Mutating a minibinder against an amino acid-binding protein from Dictyobacter

The target is an amino acid-binding protein from Dictyobacter: MTTHKRLVLALQPDMLAICRLEPTAHISEDILNGNFVAITKTNEELSIICPQDNIPEEVIYTKGWRCLRIEGPFSHDTSGILASVLTPLANAHLSVFTTTTFDTGHILIKEENLNHAIQLLTQTGHVIRSENKVTVPYAIQ

The starting minibinder is: SELAEQLRAYFAHILEEVRNNGESAEDATEFARFLVKFFKEQGLSDEEGERLMNEFLEKLKALQ

In silico complex, binder last:
Amino acid sequence: MTTHKRLVLALQPDMLAICRLEPTAHISEDILNGNFVAITKTNEELSIICPQDNIPEEVIYTKGWRCLRIEGPFSHDTSGILASVLTPLANAHLSVFTTTTFDTGHILIKEENLNHAIQLLTQTGHVIRSENKVTVPYAIQ
Amino acid sequence: SELAEQLRAYFAHILEEVRNNGESAEDATEFARFLVKFFKEQGLSDEEGERLMNEFLEKLKALQ
């Protein structure tokens, strides 16, 4: 028996890029400017998600990413939370990039797929807040 | 306000799910409370939030 969890997701305003640098690369503190920056360093790479207007010079990157932030409600089942968002997108073969933080999860979706993703997520039962509107699942009105 | 109208519309959707699909009134109530809190963070007034929540609860009770 599968119970789908309803979430509120908030569309973030920024257009983001995902950048790949060498693990030893030096980056300017200016990379921290903006409303969203995520830096992940491993022995194999230095990965930076940042506003696409702030891409470091001479790096490999992809642009045009929009972010849906999970607002809640939260439960103890954190994997079920992410699965409820990711499963409908995967079933429609939409490419996503995800990052999680202390507070919540973030789902990055290419701008050209955003409207389709919102439709799928609202059909699943999620509430999507965008800049001026809350998009809700349709019911017979 | 525009936020209040949007929340009222979503509450109507939740009530339809309870009536038609057997959703638990307790689960519906918990999510409705989360939504009111979320809309207050977006600018919904405390008065409007409380009024909408009370309307939701009255309609939910009528379904039982």
């Amino acid at each position: 028996m599968t119970t789908h969890k309803r979430l509120v997701l908030a569309l973030q305003p920024d257009m983001l890029a995902i950048c790949r640098l060498e693990p030893t690369a030096h980056i300017s503190e200016d990379i921290l400017n903006g409303n969203f920056v995520a830096i992940t360093k491993t022995n194999e790479e230095l990965s930076i998600i940042c506003p696409q207007d702030n891409i470091p010079e001479e790096v490999i990157y992809t642009k045009g990413w929009r972010c849906l932030r999970i607002e809640g409600p939260f439960s103890h089942d954190t994997s079920g939370i992410l699965a409820s968002v990711l499963t409908p997108l995967a079933n429609a073969h939409l490419s996503v990039f995800t990052t999680t933080t202390f507070d919540t999860g973030h789902i990055l979706i290419k701008e050209e797929n955003l409207n389709h993703a919102i439709q799928l997520l609202t059909q699943t039962g999620h509430v999507i807040r965008s800049e001026n509107k809350v998009t809700v699942p349709y019911a017979i009105q | 306000s525009e936020l209040a109208e949007q929340l009222r519309a979503y509450f109507a959707h939740i009530l339809e799910e309870v009536r038609n699909n057997g959703e638990s009134a307790e689960d519906a109530t918990e999510f409705a409370r989360f939504l009111v809190k979320f809309f207050k963070e977006q600018g919904l007034s405390d008065e409007e939030g409380e009024r909408l929540m009370n309307e939701f609860l009255e309609k939910l009770k009528a379904l039982q």

All structures and changes in binding described here come from computation, not from experiment.

Problem 1. What happens when binder Tyr10, in helix 1, is mutated to Lys?

Solution. Predicted binding is reduced. Tyr10 rests against target Val127, Val136 and Pro137, a nonpolar patch that probably suits a charged side chain poorly. The variant cannot be placed reliably on the target, and the starting design remains the running best.

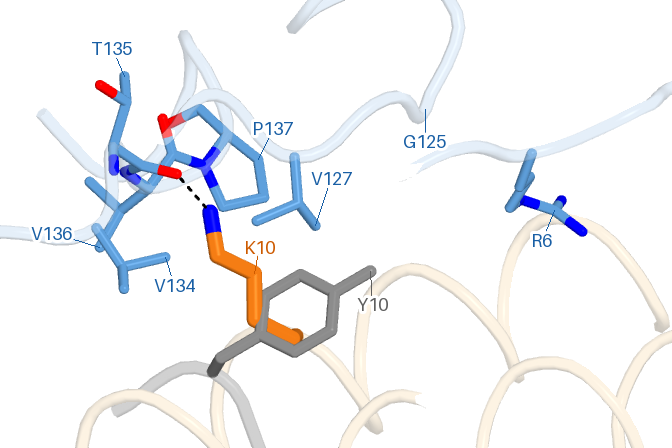
Tyr10 to Lys, with the old side chain gray, the new one orange and target residues, including Val127, Val136 and Pro137, blue. These views use one predicted model apiece and draw its polar contacts as dashes; the description keeps to bonds found in a majority of the models.

Problem 2. How does the binder fare with Glu17 to Gln in helix 1 and Phe34 to Val in helix 2?

Solution. The modelled interface deteriorates. Glu17 only grazes target Arg6, whereas Phe34 covers target Val8, Gly72 and Pro73. Losing the ring is the likelier cause, but the mutations come together and the new pose is uncertain. Neither is kept.

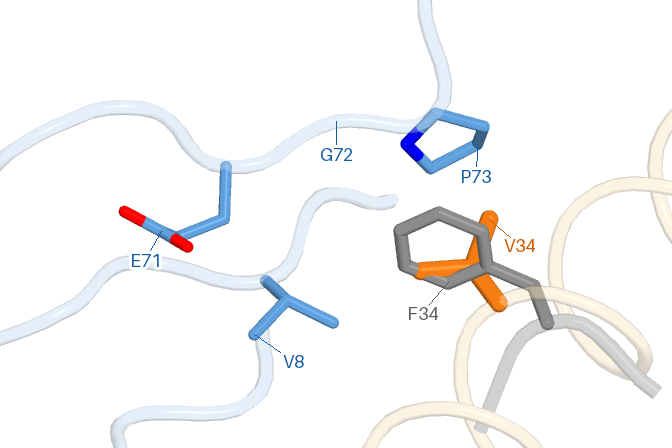
Phe34 to Val beside target Val8, Glu71, Gly72 and Pro73.

Problem 3. What does Ile14 to Thr do in the binder's first helix?

Solution. It is predicted to be neutral and is set aside. Ile14 has only marginal contact with target Arg6, so there may be little to lose. Without a reliable pose, the threonine's contacts are unknown.

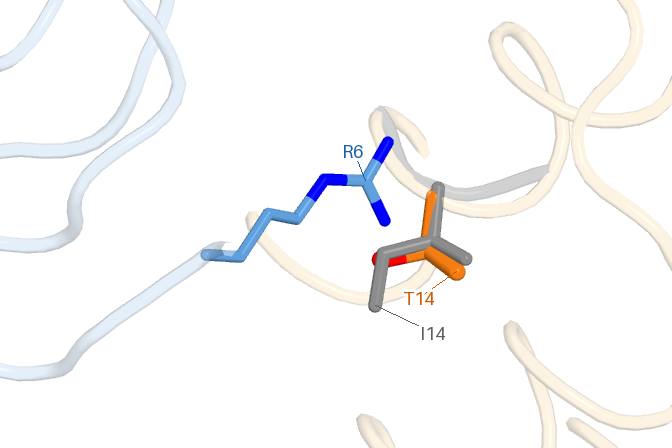
Ile14 to Thr near target Arg6, with the variant overlaid on the earlier pose.

Problem 4. What follows from enlarging a binder ring with Phe34 to Trp?

Solution. This is predicted to weaken binding, so Phe34 stays. No dependable pose emerges, but the bulkier indole may fit poorly where phenylalanine lies against target Val8, Gly72 and Pro73.

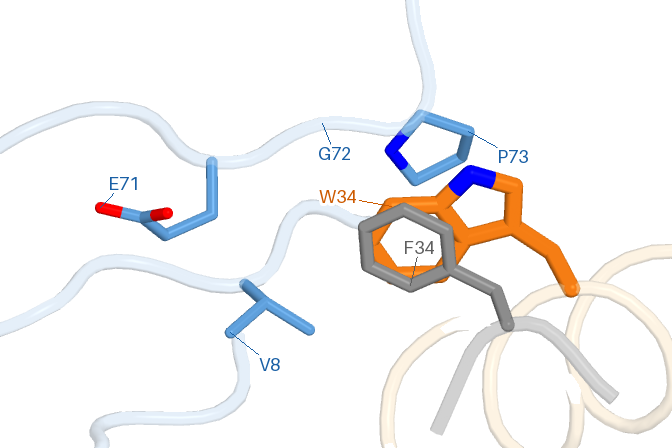
Phe34 to Trp with target Val8, Glu71, Gly72 and Pro73.

Problem 5. This round pairs binder Glu16 to Ile in helix 1 with Gln42 to Glu in helix 2. What is the effect?

Solution. Predicted binding is essentially unchanged. Position 16 gives up a faint contact with target Ala139. Position 42 trades a hydrogen bond to target Arg129 for a salt bridge, perhaps an even exchange, and also reaches target Val134. The pair is not retained.

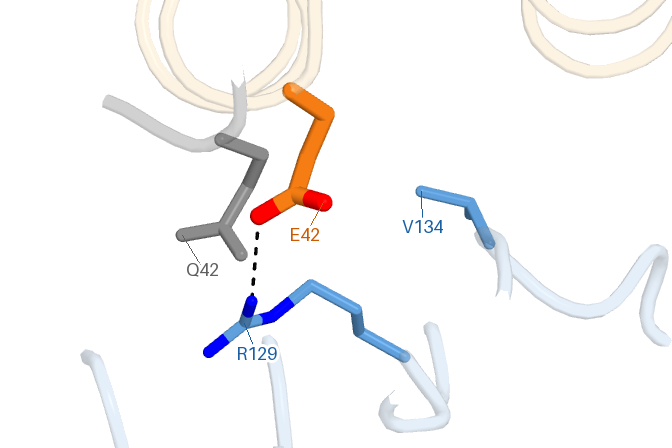
Gln42 to Glu with target Arg129 and Val134.

Problem 6. How does the binder respond to Phe38 to Val in helix 2?

Solution. The modelled interface improves, giving a new running best. Valine keeps the ring's contacts with target Val8 and Arg129 but not Glu71, and the pose shifts. Binder Phe34 now reaches target Glu71, binder Glu30 meets target Ser75, and target Arg129 gains a salt bridge with binder Glu41 while losing its hydrogen bond to binder Gln42. The smaller side chain may let the helix settle more favorably.

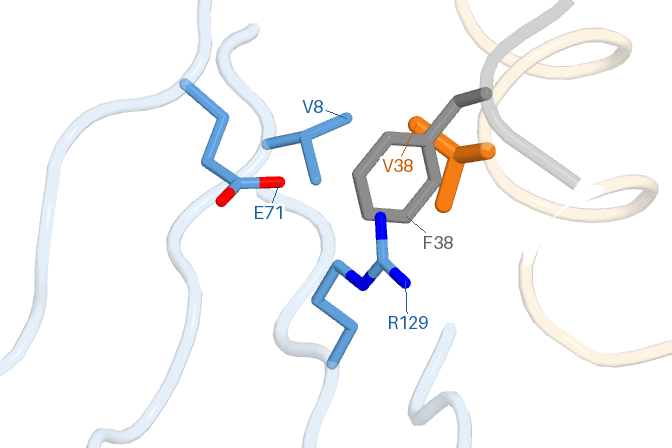
Phe38 to Val with target Val8, Glu71 and Arg129.

Problem 7. With Val38 in place, what does binder Phe34 to Ala do?

Solution. It is predicted to be deleterious and is dropped. The ring spans target Val8, Glu71, Gly72 and Pro73, while alanine reaches only Pro73, apparently too short to cover this surface. Binder Tyr10 also loses target Val136.

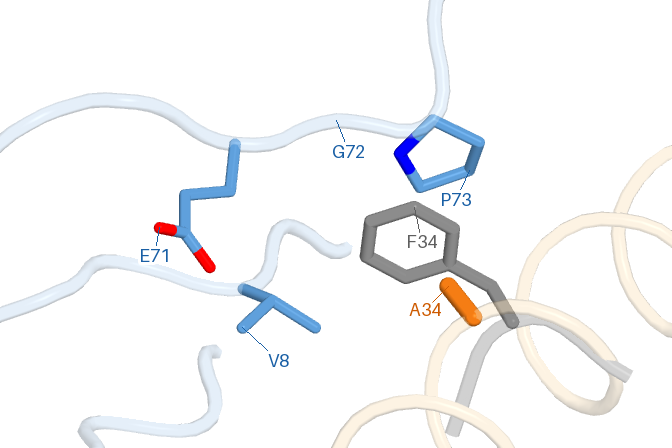
Phe34 to Ala beside target Val8, Glu71, Gly72 and Pro73.

Problem 8. What about Phe39 to Asn, further along the binder's second helix?

Solution. Predicted binding is reduced, so Phe39 remains. Its ring leans on target Val134 and Val136, whereas asparagine makes no lasting contact. Neighboring binder Val38 and Gln42 lose packing too. A short polar amide is probably a poor partner for these valines.

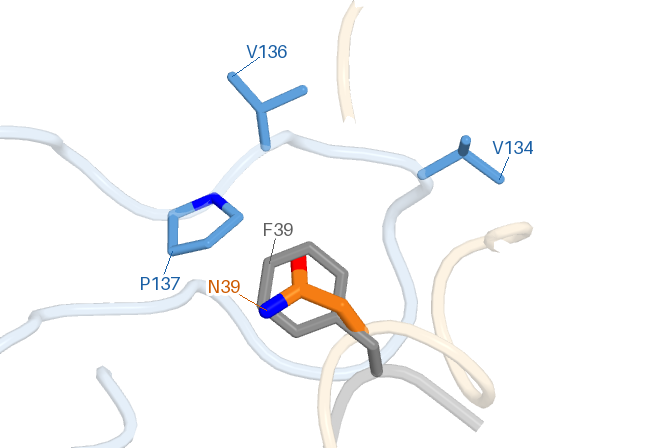
Phe39 to Asn with target Val134, Val136 and Pro137.

Problem 9. What happens when Tyr10 to Val and Ile14 to Thr are combined in binder helix 1?

Solution. The pair is predicted to strengthen binding greatly and joins the running best. Val10 stays against target Val136 and Pro137, giving up tyrosine's contact with target Val127 and hydrogen bond to target Arg6. Thr14 now lies against that arginine and hydrogen bonds to it. Binder Gln6 and His13 gain packing, while binder Phe31 loses some.

Valine may make room for threonine to engage Arg6. However, Thr14 was neutral in an earlier background and Val10 is untested alone, so the credit belongs to the pair.

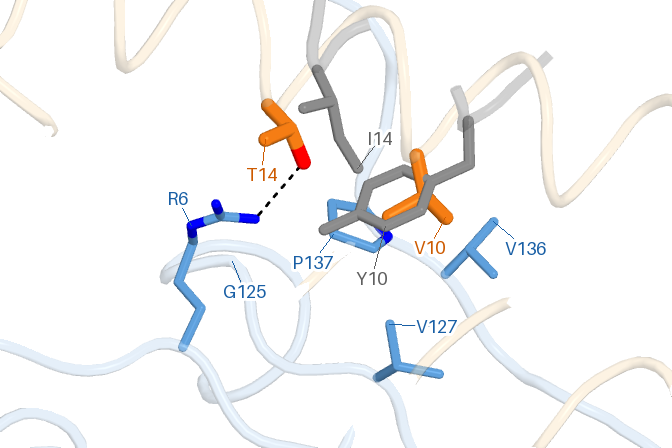
Tyr10 to Val and Ile14 to Thr with target Arg6, Val127, Val136 and Pro137.

Problem 10. How do binder Glu16 to Lys in helix 1 and Ala28 to Asp in helix 2 fare together?

Solution. The modelled interface deteriorates sharply, and both are discarded. Position 16 has no stable target partner before or after. Asp28 forms a salt bridge with target Arg6, which alanine hardly reached, but binder Thr14 loses its hold on that arginine. Binder Glu23 gains contact with target His4, while binder Gln6 loses its hydrogen bond to the target Val134 backbone. Aspartate may draw Arg6 away from a better arrangement, though its effect is not isolated.

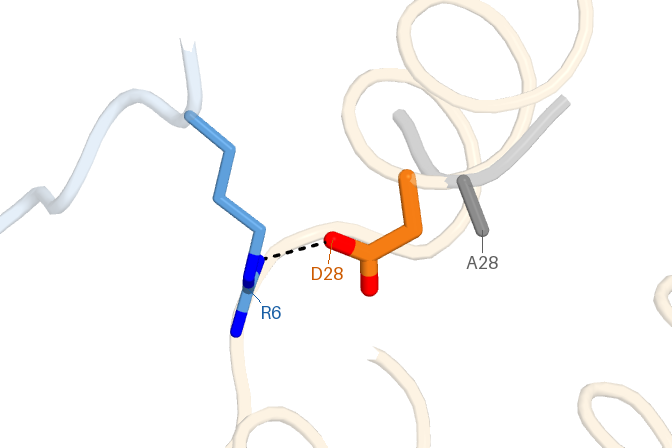
Ala28 to Asp beside target Arg6.

Problem 11. What comes of Phe34 to Tyr plus Glu41 to Tyr in binder helix 2?

Solution. Predicted binding is greatly reduced, and neither is kept. Tyr34 preserves most of the ring's packing and hydrogen bonds to the target Glu71 backbone. Tyr41 finds no steady partner, so target Arg129 loses its salt bridge, along with its contact with binder Val38. The lost charge pair is a plausible cause, but either mutation could contribute.

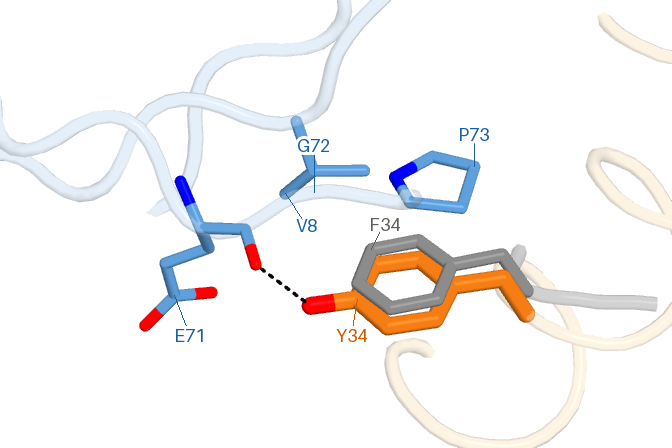
Phe34 to Tyr with target Val8, Glu71, Gly72 and Pro73.

Problem 12. What does binder Gln42 to Glu do on its own?

Solution. It is predicted to be neutral, and Gln42 stays. A salt bridge with target Arg129 replaces a hydrogen bond to the target Ser130 backbone, while contact with target Val134 persists. With binder Glu41 already pairing with that arginine, another acid may add little.

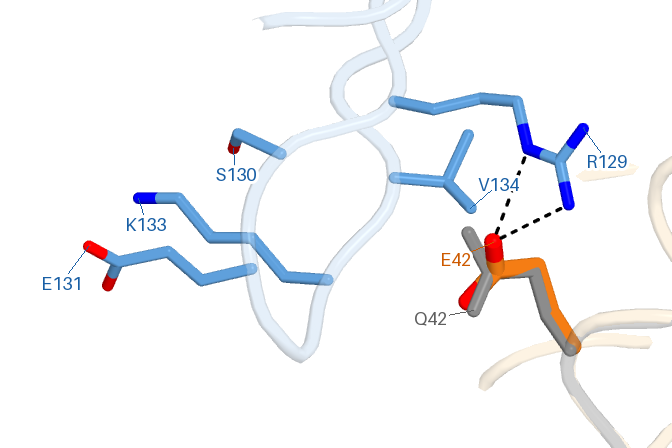
Gln42 to Glu with target Arg129, Ser130 and Val134.

Problem 13. This round makes Phe31 to His and Leu35 to Phe in binder helix 2. What results?

Solution. Together they are predicted to weaken binding and are dropped. His31 keeps target Arg6 and Pro73 but loses Leu7, while Phe35 adds target Val8 to leucine's contact with Val127. Binder Val10 and Glu30 lose target Pro137 and Pro73, respectively. Either the more polar ring or the added bulk could disturb the fit.

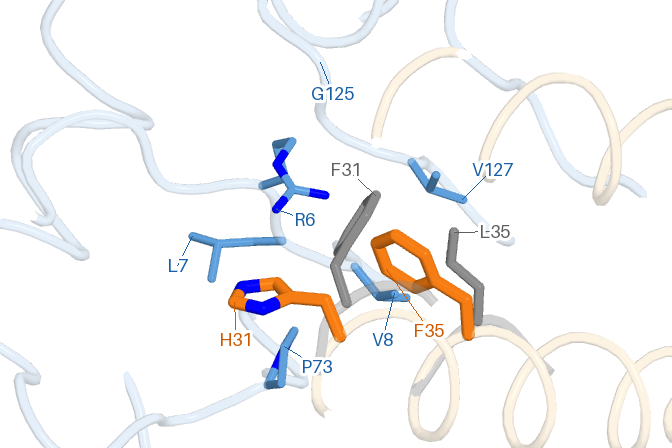
Phe31 to His and Leu35 to Phe with target Arg6, Leu7, Val8, Pro73 and Val127.

Problem 14. What is the effect of Glu17 to Gly in binder helix 1?

Solution. Predicted binding is improved, and Gly17 enters the running best. Both residues merely brush target Arg6, so their own contacts do not explain the gain. That arginine now hydrogen bonds to binder His13, including its backbone, instead of Thr14, and binder Ala9 meets target Tyr138. Removing the side chain may allow this rearrangement.

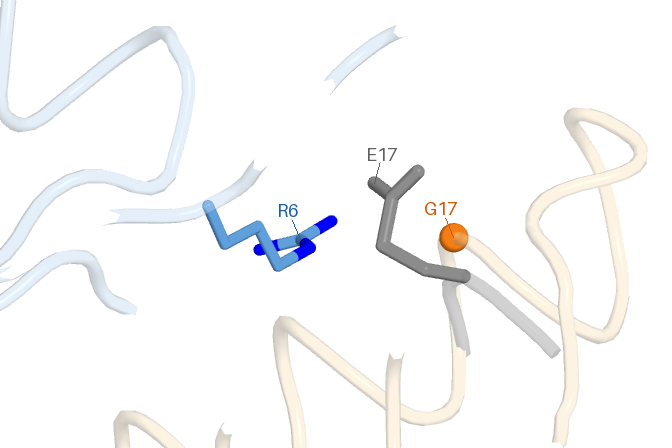
Glu17 to Gly near target Arg6.

Problem 15. How does Val38 to Gln fare in binder helix 2?

Solution. It is predicted to be deleterious, so Val38 stays. Glutamine still touches target Val8 and replaces valine's packing against target Arg129 with a hydrogen bond, but binder Glu41 loses its salt bridge. The amide may compete for the arginine.

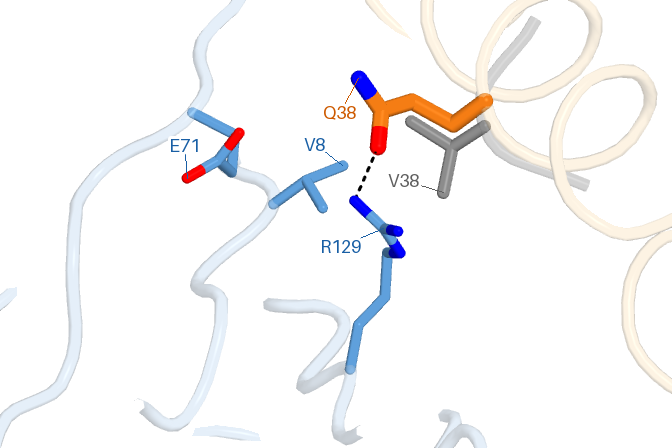
Val38 to Gln with target Val8, Glu71 and Arg129.

Problem 16. What happens next door with binder Phe39 to Met?

Solution. Predicted binding is about the same, and Phe39 is retained. Methionine preserves the contact with target Val134, although binder Ala9 and His13 lose packing around target Tyr138 and Ala139. Set beside asparagine, this suggests that nonpolar bulk matters more here than aromaticity.

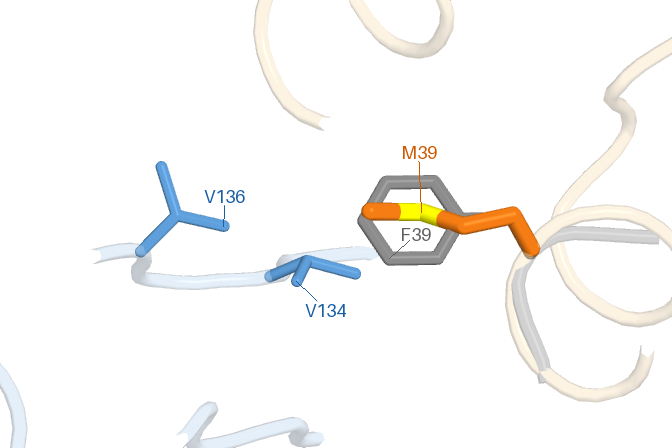
Phe39 to Met with target Val134 and Val136.

Problem 17. What does Gln42 to Tyr do in binder helix 2?

Solution. It is predicted to be neutral and is not adopted. Tyrosine keeps glutamine's contacts with target Ser130 and Val134, hydrogen bonds to target Arg129, and lies along target Asn132 and Lys133. Binder Ala9 and His13 lose target Tyr138 and Ala139, respectively, which may offset the additions.

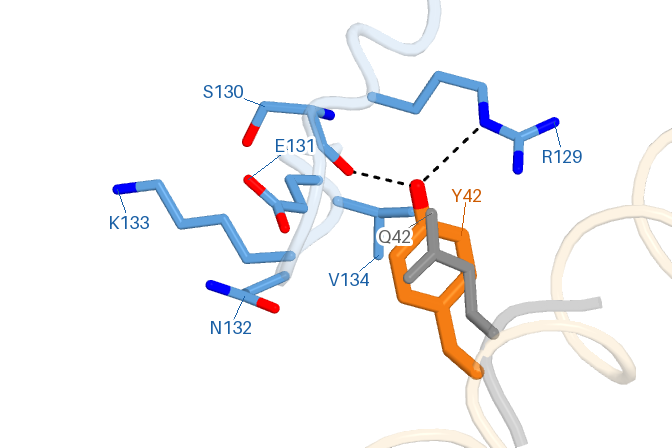
Gln42 to Tyr with target Arg129, Ser130, Asn132, Lys133 and Val134.

The overall best design carries Tyr10 to Val, Ile14 to Thr, Glu17 to Gly and Phe38 to Val. Its interface is confidently modelled, and its predicted binding is greatly improved over the start.

Its sequence is: SELAEQLRAVFAHTLEGVRNNGESAEDATEFARFLVKVFKEQGLSDEEGERLMNEFLEKLKALQ

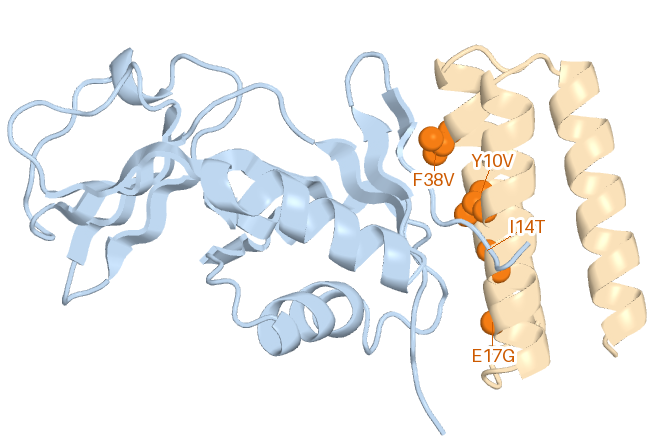
The final complex, with the target pale blue, the binder pale orange and side chains that differ from the start as orange spheres.

Against this target, the predictions favor a nonpolar core with carefully sized side chains. Binder Phe34 covers target Val8 and Glu71 to Pro73, and outperforms both alanine and tryptophan. Binder Phe31 and Leu35 flank it. Compact valine suits binder position 38 and, paired with Thr14, position 10, which faces target Val127, Val136 and Pro137. Binder position 39 needs a sizeable hydrophobic residue, Phe or Met, against target Val134.

Around this core, the predictions favor polar partners for the target's arginines: binder His13, Thr14 and Glu23 around Arg6, with glycine nearby at 17, and binder Glu41 opposite Arg129. Binder position 42 tolerates Gln, Glu or Tyr. The models argue against lysine at binder position 10 and polar amides at 38 or 39, and they suggest caution with any new hydrogen bond or salt bridge that displaces an arginine's existing partner.